# Designing a nanobody against an Oceanotoga NifX family protein

The target is an Fe-Mo cluster-binding NifX family protein from Oceanotoga.

Target sequence: MKKLAMPLLDDNGKDSVISEHFGHAPYFGYITLKDEGYDIDIQKNPLSEHAPGQIPGLMKENNVDVMVVRGIGSRAVEFFNQFDIEVYRGVSGNLKQIMEDYLSNNLEDDETYGCNHDHHH

Starting nanobody, numbered sequentially along the chain: EVQLVESGGGLVQAGESLRLSCAASGSISDALLVGWYRQPPGKQREGVAAISSGGLTDYAESVKGRFAISKANAKNTVYLQMNSLRPEDTAVYYCKVQLGGRSYWGQGTQVTVSS

In silico complex, binder last:
Amino acid sequence: MKKLAMPLLDDNGKDSVISEHFGHAPYFGYITLKDEGYDIDIQKNPLSEHAPGQIPGLMKENNVDVMVVRGIGSRAVEFFNQFDIEVYRGVSGNLKQIMEDYLSNNLEDDETYGCNHDHHH
Amino acid sequence: EVQLVESGGGLVQAGESLRLSCAASGSISDALLVGWYRQPPGKQREGVAAISSGGLTDYAESVKGRFAISKANAKNTVYLQMNSLRPEDTAVYYCKVQLGGRSYWGQGTQVTVSS
């Protein structure tokens, strides 16, 4: 079954809000798609702030197929891509709304969001 | 199962270099991710450097430009070249290999940098 992940600010089920800071999120939400609906498993982030390649590695160990983030560095995206994990950037809101958008094919990846080389101002 | 043995640690003076080795008991050519971690005295373990199966590298900001990770697949060995060492680099250094859906850790090697 397809599995998504997203960094979360809190553990509040479907009301949990996506973290603005990929590398500093206190929680990760894991969402397993079912034939009807999805299951949610929210866990504390076990990693330190200084973890090169470690979040993509963790997601691969957890059989994540899709990573949904607000901001993310280009190096981390490169790791996710190499691990065959699809990335959606520039996403905001709570888990429920994000999943509604994803399942209705309305979730867009903003490749310009959070990339250091894309910041001109 | 893969066993990892770190070596090359020791006592050095600030500004000097040291090369750590991590010998694996089996092939690591298919390892998804190989990395070095360190645990400074009284602090939590932190990631230092990583190299992916495709050769992509990344580093903690505190070591960028001074440390270099590499992998010799023919020798089943991972290296960490540590240049321009500082007292704050003092730590136990651990090798980690992510392979076959599992993570393997070495026992650690002590690096002590005196001023």
């Amino acid at each position: 079954m397809k599995k998504l992940a997203m960094p979360l600010l809190d553990d509040n089920g479907k009301d949990s809000v996506i973290s603005e800071h990929f590398g500093h999120a206190p929680y990760f939400g894991y969402i397993t798609l079912k034939d009807e609906g999805y299951d949610i498993d929210i866990q504390k982030n076990p990693l330190s702030e200084h973890a090169p390649g470690q979040i993509p590695g963790l997601m691969k160990e957890n059989n994540v197929d899709v990573m949904v983030v607000r901001g993310i560095g280009s190096r981390a995206v490169e790791f996710f891509n190499q691990f065959d994990i699809e990335v959606y950037r520039g996403v905001s809101g709570n888990l429920k709304q994000i999943m509604e958008d994803y399942l209705s094919n309305n979730l867009e990846d903003d490749e310009t969001y959070g990339c250091n080389h894309d910041h001109h101002h | 199962e893969v066993q990892l043995v770190e070596s090359g640690g020791g006592l050095v003076q600030a500004g000097e270099s040291l090369r750590l080795s991590c010998a694996a008991s089996g092939s690591i050519s298919d390892a998804l991710l190989v990395g070095w971690y360190r645990q400074p005295p009284g602090k939590q373990r932190e990631g230092v450097a990583a190299i992916s199966s495709g050769g992509l590298t990344d580093y903690a900001e505190s070591v960028k430009g001074r440390f270099a990770i590499s992998k010799a697949n023919a020798k089943n060995t991972v290296y960490l070249q540590m240049n321009s060492l500082r007292p704050e680099d003092t730590a136990v250094y651990y090798c980690k290999v992510q392979l076959g859906g599992r993570s393997y850790w070495g026992q650690g090697t002590q690096v002590t940098v005196s001023s």

Every gain, loss or unchanged outcome below, like every structure, is computed rather than measured.

## CDR1 and CDR2

Round 1. Binder V34, in CDR1, has no steady contact with the target. What does the slightly larger side chain of V34L do?

Result: Predicted affinity stays about the same, so the starting design remains the incumbent, the best so far and the basis for the next round. L34 makes no steady contact either, which may explain the tolerance, although neighbouring L33 loses its packing against target F83.

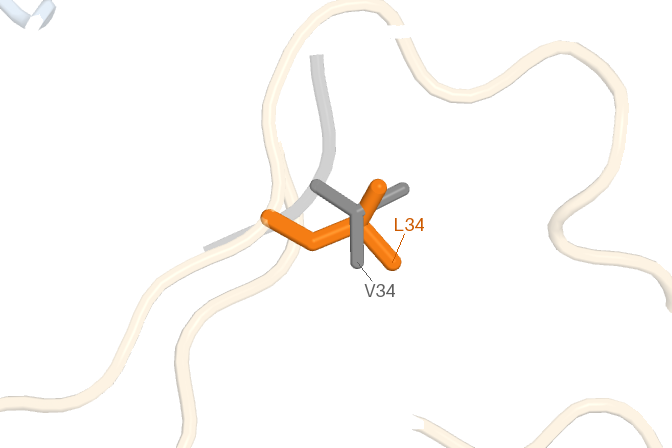
V34L, with the old side chain gray and the new one orange; target residues, blue in close-ups, are too distant to be drawn here. Here and below, any dashes link polar atoms that lie close in one sampled model; some don't hold up in repeat predictions, and the text doesn't count them.

Round 2. Binder G54 only grazes target Q82, as T57 does target R75 and F79, Y59 target P52, and R102 target E61. What follows from G54T+T57A+Y59D+R102Q at these margins of CDR2 and CDR3?

Result: The variant is more likely to bind, by the model, and all four mutations enter the incumbent. T54 packs against target Q82 and hydrogen-bonds to it, while the A57 backbone bonds to target R75. D59 stays peripheral and Q102 has no steady contact. Framework Q44 gains contacts along target N45 to L47, and binder D58 leaves target F79. Threonine's hydroxyl and methyl plausibly suit the glutamine, but no single mutation can be credited.

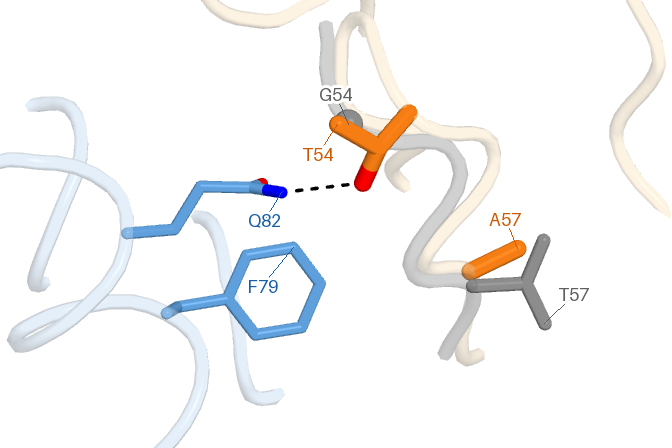
T57A and G54T beside target F79 and Q82.

## Across the three loops

Round 3. Binder L32 rests on target K60 and F83, and A50 on target Q54. Binder D58 lies against target P52 and forms a salt bridge with R75, while binder K96 forms one with target E61. How does L32R+A50H+D58I+K96T fare?

Result: Predicted affinity decreases sharply, and the model cannot place the binder reliably. Removing the charges behind both salt bridges is a likely cause, though the new arginine could also be repelled by target K60.

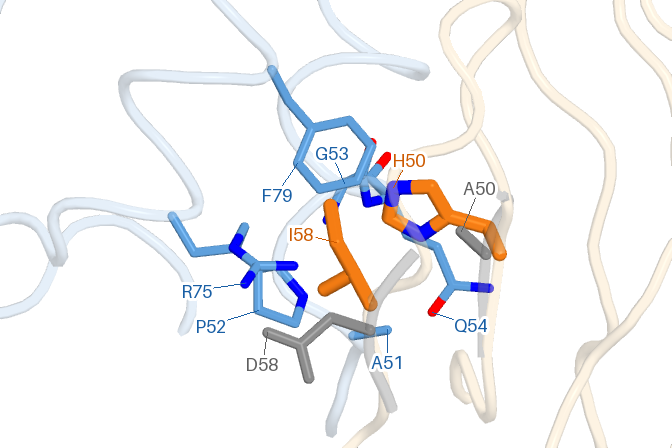
D58I and A50H, overlaid on the incumbent's pose, with target P52, Q54, R75 and F79.

Round 4. Binder S52 touches target F79 and hydrogen-bonds to Q82, and binder L56 lies across target R75, E78 and F79. In CDR3, K96 and S103 both bond to target E61. What does S52N+L56Y+K96I+S103G do?

Result: By the model, this variant is far less likely to bind, and no dependable pose emerges. Isoleucine and glycine lack polar side chains for target E61, and the larger CDR2 residues may crowd the helix bearing target F79.

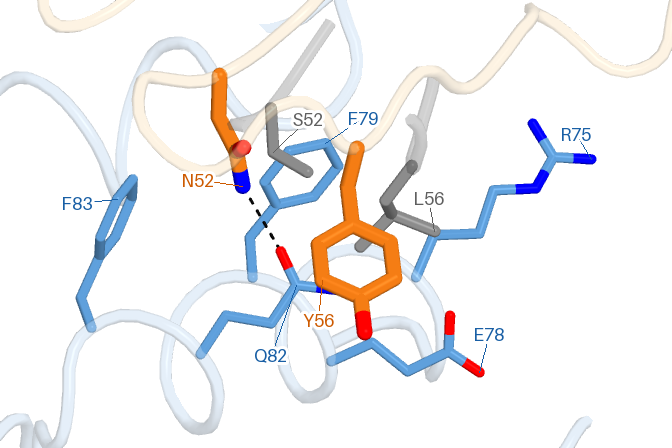
L56Y and S52N near target R75, E78, F79 and Q82.

Round 5. Binder S52 and T54 both hydrogen-bond to target Q82, L56 covers the same helix, and binder Q98 bonds to the backbone of target G57. What happens with S52T+T54P+L56F+Q98Y?

Result: The set is predicted to destabilize the complex greatly. The pose shifts: T52 meets target F79, P54 only brushes Q82, F56 lies on E78, F79 and Q82, and Y98 rests against target E61. The replaced residues' hydrogen bonds disappear, as do framework contacts with target Q54. The new packing apparently cannot repay those losses.

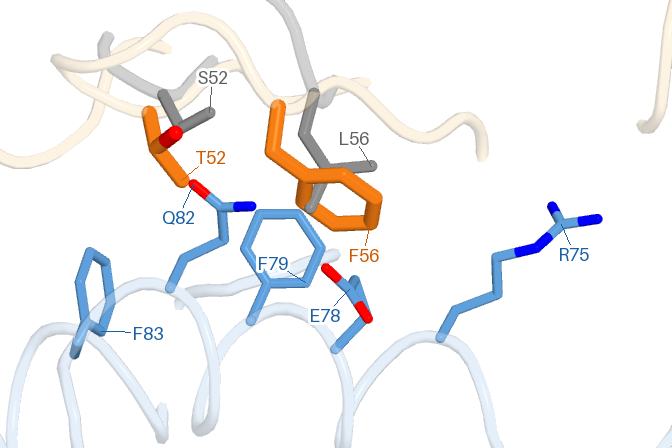
L56F and S52T with target E78, F79 and Q82.

Round 6. Binder L33 sits against target F79 and F83, while binder S52, T54 and L56 line that helix from R75 to Q82. How does the target receive L33I+S52H+T54I+L56F?

Result: There is a large decrease in predicted affinity, with no trustworthy pose to inspect. Reshaping so much of the surface facing one helix may spoil the fit, even though most of the replacements are hydrophobic.

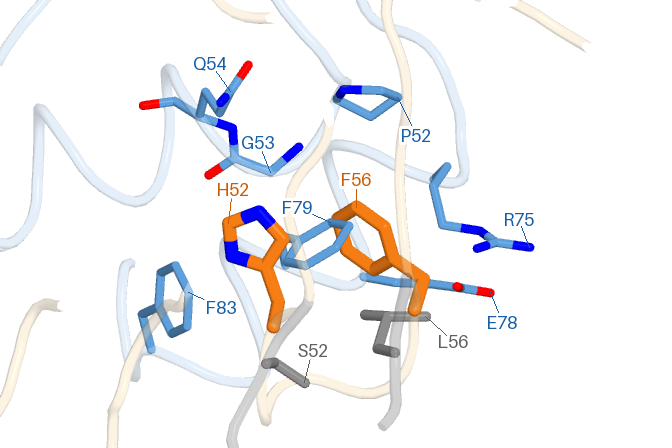
L56F and S52H, overlaid on the incumbent's pose, near target R75, E78, F79 and F83.

## Around target K60, R75 and Q82

Round 7. Binder L32 spans target K60 and F83. What does an aromatic ring do here, in L32Y?

Result: Predicted affinity increases, and Y32 joins the incumbent. It keeps the same partners, although framework Q44 and A60 lose packing against the target's P46 to H50 loop. The broad ring probably covers the lysine's hydrocarbon stem and the phenylalanine better than leucine does.

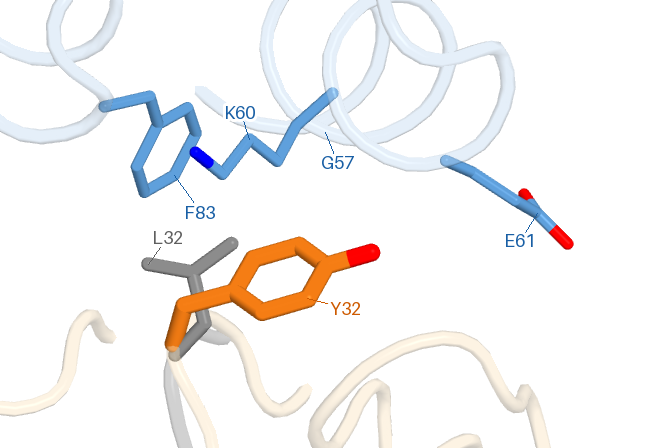
L32Y among target G57, K60, E61 and F83.

Round 8. Binder Y32 now covers target K60 and F83, D58 pairs with target R75, D59 skims target A51 and P52, and S103 bonds to target E61. What comes of Y32Q+D58G+D59S+S103F?

Result: The model rates the variant less likely to bind. Q32 retains only target F83, G58 gives up the salt bridge, and F103 touches target E61 without a hydrogen bond. S59 remains marginal. Any of the lost interactions could contribute.

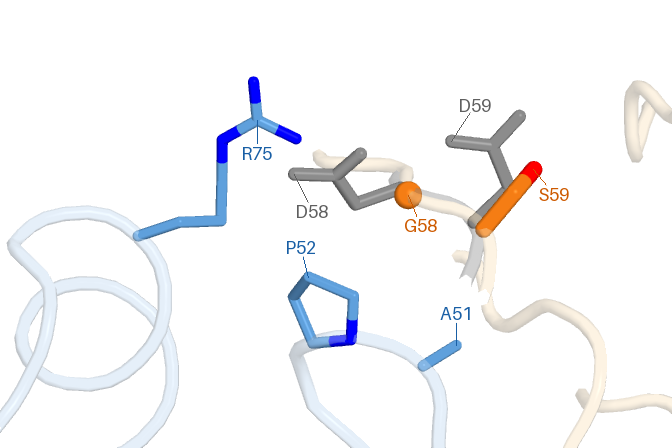
D58G and D59S beside target A51, P52 and R75.

Round 9. Binder S52 touches target F79 and hydrogen-bonds to target Q82. What is the effect of S52N alone?

Result: It is predicted to destabilize the complex. N52 preserves both interactions, and framework A60 regains target H50, but binder T54 and L56 stop packing against target Q82. The longer side chain seems to disturb its neighbours' fit.

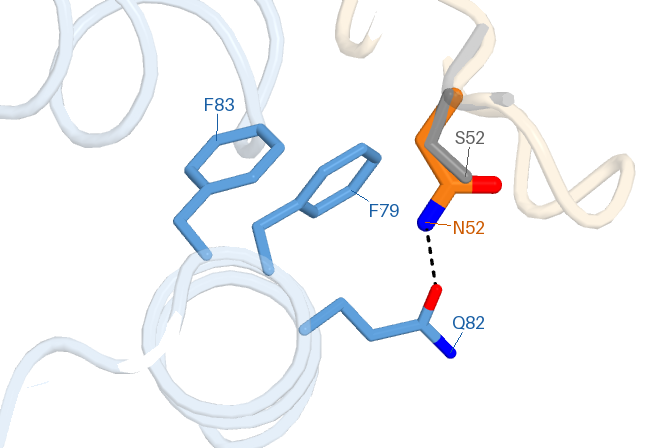
S52N with target F79, Q82 and F83.

Round 10. Binder Y32 lies against target F83 and the positively charged K60. What happens when Y32E puts a negative charge there?

Result: Predicted affinity decreases. E32 still touches target F83 but loses K60, and no salt bridge forms. This lysine appears more useful as a packing surface than as a charge partner.

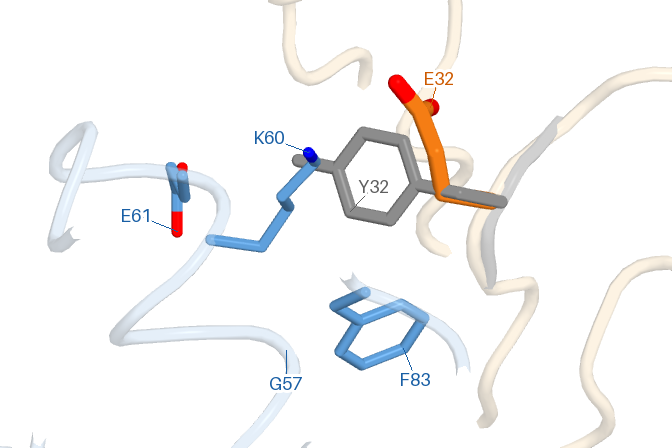
Y32E near target K60, E61 and F83.

## Charged side chains on the target helices

Round 11. Binder S103 hydrogen-bonds to the negatively charged target E61. How does the positive side chain of S103R fare?

Result: The variant is much less likely to bind, by the model. R103 does pack against target E61 and form a salt bridge, and binder L33 and A50 gain contacts. However, framework W36, Y37 and Q44 lose interactions with target Q54, L47 and P46, respectively. Accommodating the long arginine may pull the framework out of place.

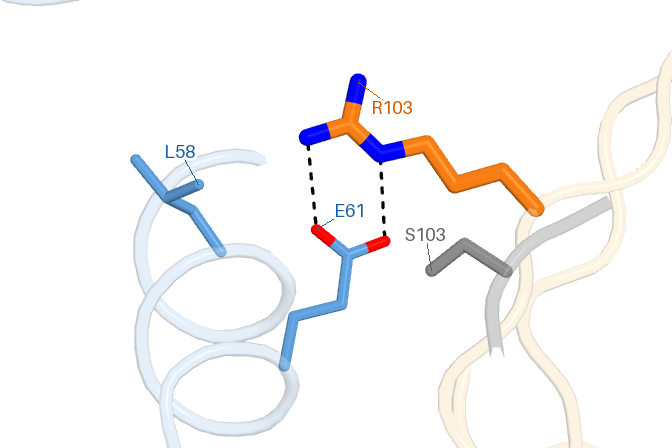
S103R beside target L58 and E61.

Round 12. Binder Y32 contacts target K60 and F83, T54 bonds to target Q82, D58 pairs with target R75, and D59 grazes target A51 and P52. What does Y32E+T54I+D58V+D59E bring?

Result: Computed affinity decreases. E32 again loses target K60, I54 touches target Q82 without a hydrogen bond, and E59 stays peripheral. V58 packs more widely, on target A51, P52, R75 and F79, but cannot form a salt bridge. Since Y32E is unfavorable alone, the effect of the other mutations is unclear.

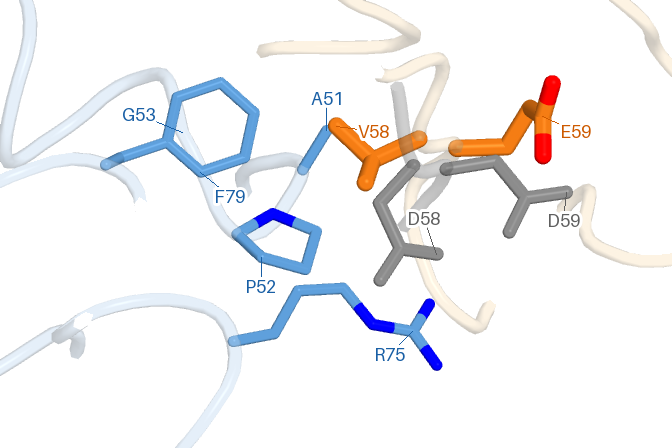
D58V and D59E with target A51, P52, R75 and F79.

Round 13. Binder S52 and L56 press on the target helix from R75 to Q82, which A57 now only skims, and binder K96 pairs with target E61. What follows from S52Y+L56K+A57Q+K96Y?

Result: Strong destabilization of the complex is predicted, and the binder's position becomes uncertain. Tyrosine may be too large at 52, K56 may be repelled by target R75, and Y96 cannot keep the salt bridge.

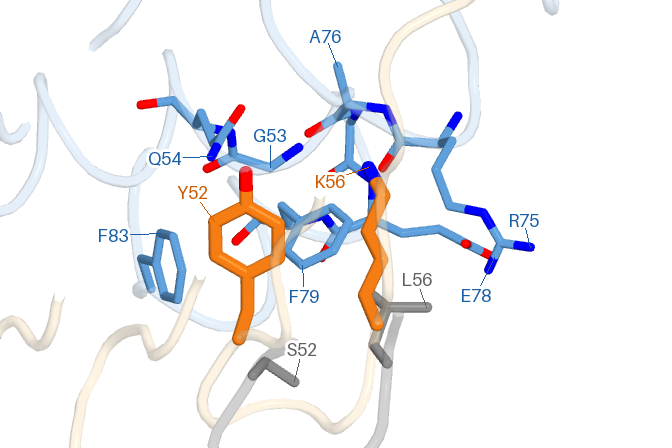
L56K and S52Y, overlaid on the incumbent's pose, near target R75, E78, F79 and F83.

Round 14. Binder L33 and L56 both lean on target F79 and its neighbours, G35 hardly reaches target Q54, and Q98 bonds to target G57. What does L33T+G35L+L56D+Q98R do?

Result: Predicted affinity decreases steeply, leaving no reliable pose. Replacing both leucines with polar residues probably strips hydrophobic cover from target F79, and D56 would bring a like charge close to target E78.

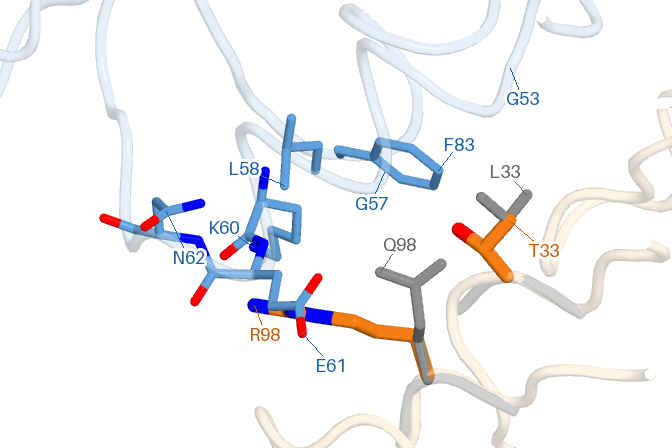
L33T and Q98R, overlaid on the incumbent's pose, with target G57, K60, E61 and F83.

Round 15. Binder S52 and L56 share target F79 and Q82, D59 skims target A51 and P52, and Q98 holds the backbone of target G57. How does S52A+L56A+D59S+Q98R fare?

Result: Binding is far less likely by the model, which finds no convincing placement. The alanines remove a hydroxyl and much packing surface, and arginine may not reproduce glutamine's fit. Their separate effects are unknown.

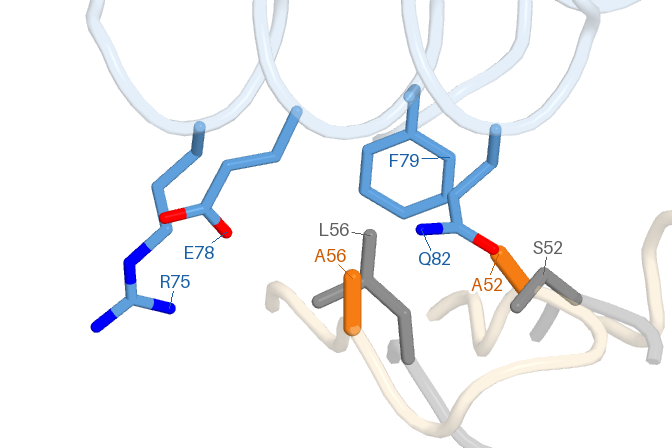
L56A and S52A beside target R75, E78, F79 and Q82.

## CDR1 and the target phenylalanines

Round 16. Binder L33 reaches target F79 and F83. What happens with L33V, still hydrophobic but one carbon smaller?

Result: The mutation is predicted to destabilize the complex severely. V33 loses both rings and only brushes target G53 and G57, while binder A50 gains a contact with G53. Valine is probably too short to span the gap.

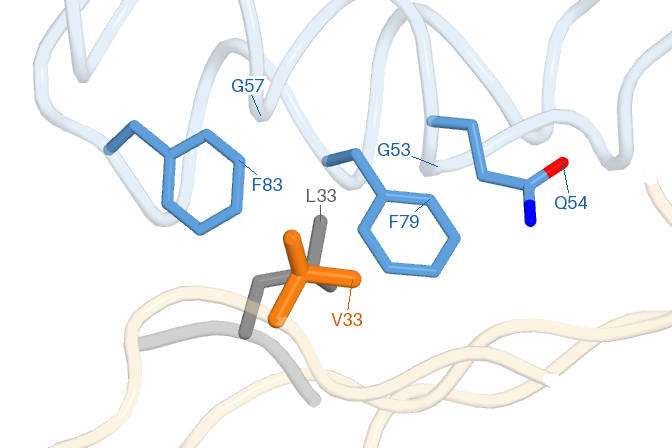
L33V among target G53, G57, F79 and F83.

Round 17. Again, binder L33 starts against target F79 and F83. What does the longer, more flexible side chain of L33M do?

Result: Predicted affinity decreases greatly. M33 keeps both phenylalanines and adds target G53, and binder Q98 gains a hydrogen bond to target E61, so the contacts do not explain the loss. Taken with valine, this suggests that leucine's particular shape matters.

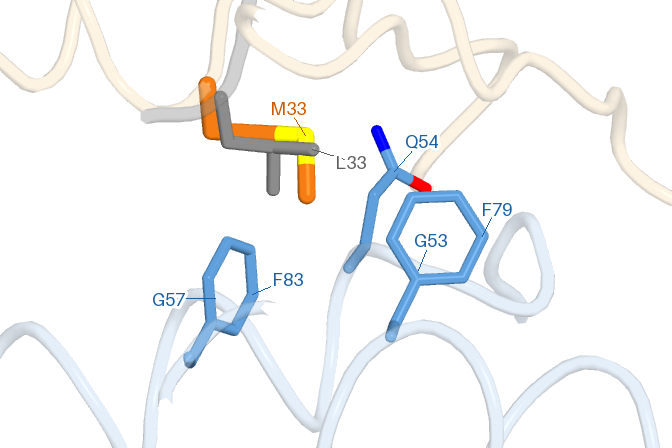
L33M with target G53, G57, F79 and F83.

Round 18. Binder Y32 lays its ring across target K60 and F83. What if Y32G removes the side chain?

Result: The variant is far less likely to bind, by the model, and has no reliable pose. Glutamate at least keeps target F83 and costs less. Glycine offers no such surface and may also loosen CDR1.

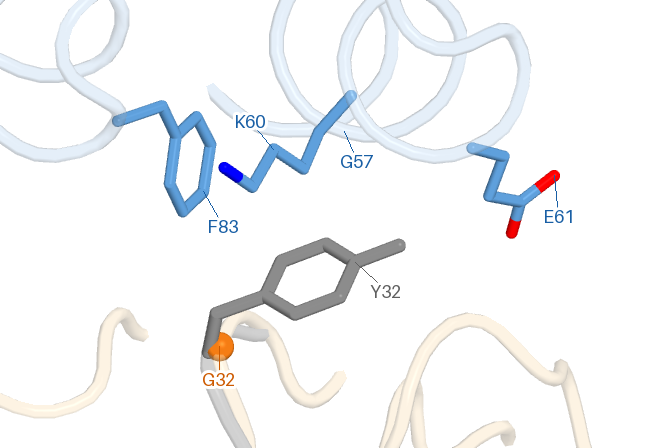
Y32G near target G57, K60, E61 and F83.

Round 19. Binder Y32 and L33 together cover target K60, F79 and F83, S52 bonds to target Q82, and A57 grazes target R75 and F79. What comes of Y32P+L33Y+S52I+A57M?

Result: A large decrease in affinity is predicted, and the pose is unresolved. Three of these positions are sensitive to single mutations. Proline may distort CDR1, tyrosine may crowd the phenylalanines, and isoleucine lacks serine's hydroxyl.

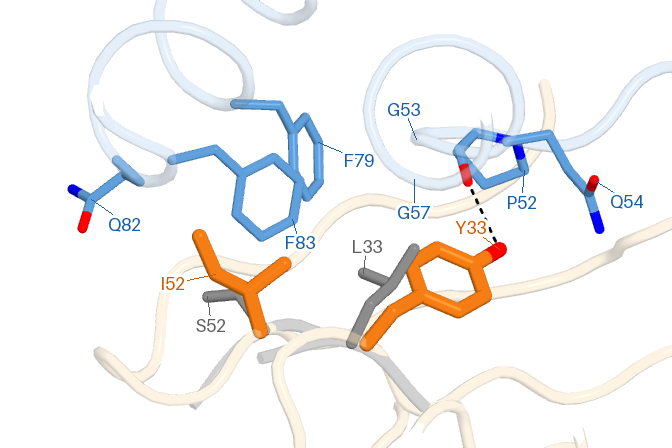
L33Y and S52I beside target F79, Q82 and F83.

## What the target wants from a binder

The best design overall is the incumbent from round 7, carrying L32Y+G54T+T57A+Y59D+R102Q. By the model, it is far more likely to bind than the start, though confidence in its interface is moderate.

Final sequence: EVQLVESGGGLVQAGESLRLSCAASGSISDAYLVGWYRQPPGKQREGVAAISSTGLADDAESVKGRFAISKANAKNTVYLQMNSLRPEDTAVYYCKVQLGGQSYWGQGTQVTVSS

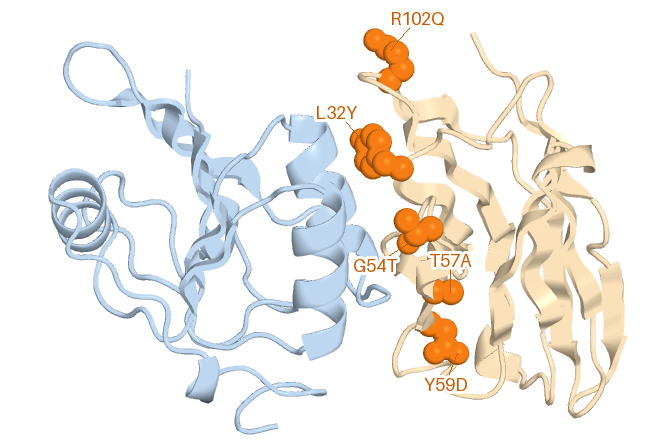
The whole final complex, with the target pale blue, the binder pale orange and the side chains that differ from the start as orange spheres.

The predictions favor closely fitted hydrophobic cover for target F79 and F83, with leucine at binder position 33 and, at 32, a tyrosine that also reaches target K60. They favor small hydrogen-bonding serines at binder 52 and 103, facing target Q82 and E61. Single mutations support each of these choices.

Combined mutations give less direct support for keeping binder T54 against target Q82, L56 along the same helix, Q98 against target G57, and the salt bridges from binder D58 to target R75 and binder K96 to target E61. The modelled framework also holds target P46 to E49 and Q54, largely through backbone hydrogen bonds.

The predictions argue against shortening or lengthening binder L33, putting glutamate or glycine at 32, enlarging either serine, or replacing several established contacts at once. A new salt bridge or extra packing can accompany lower predicted affinity, so judge each mutation by the fit of the whole interface.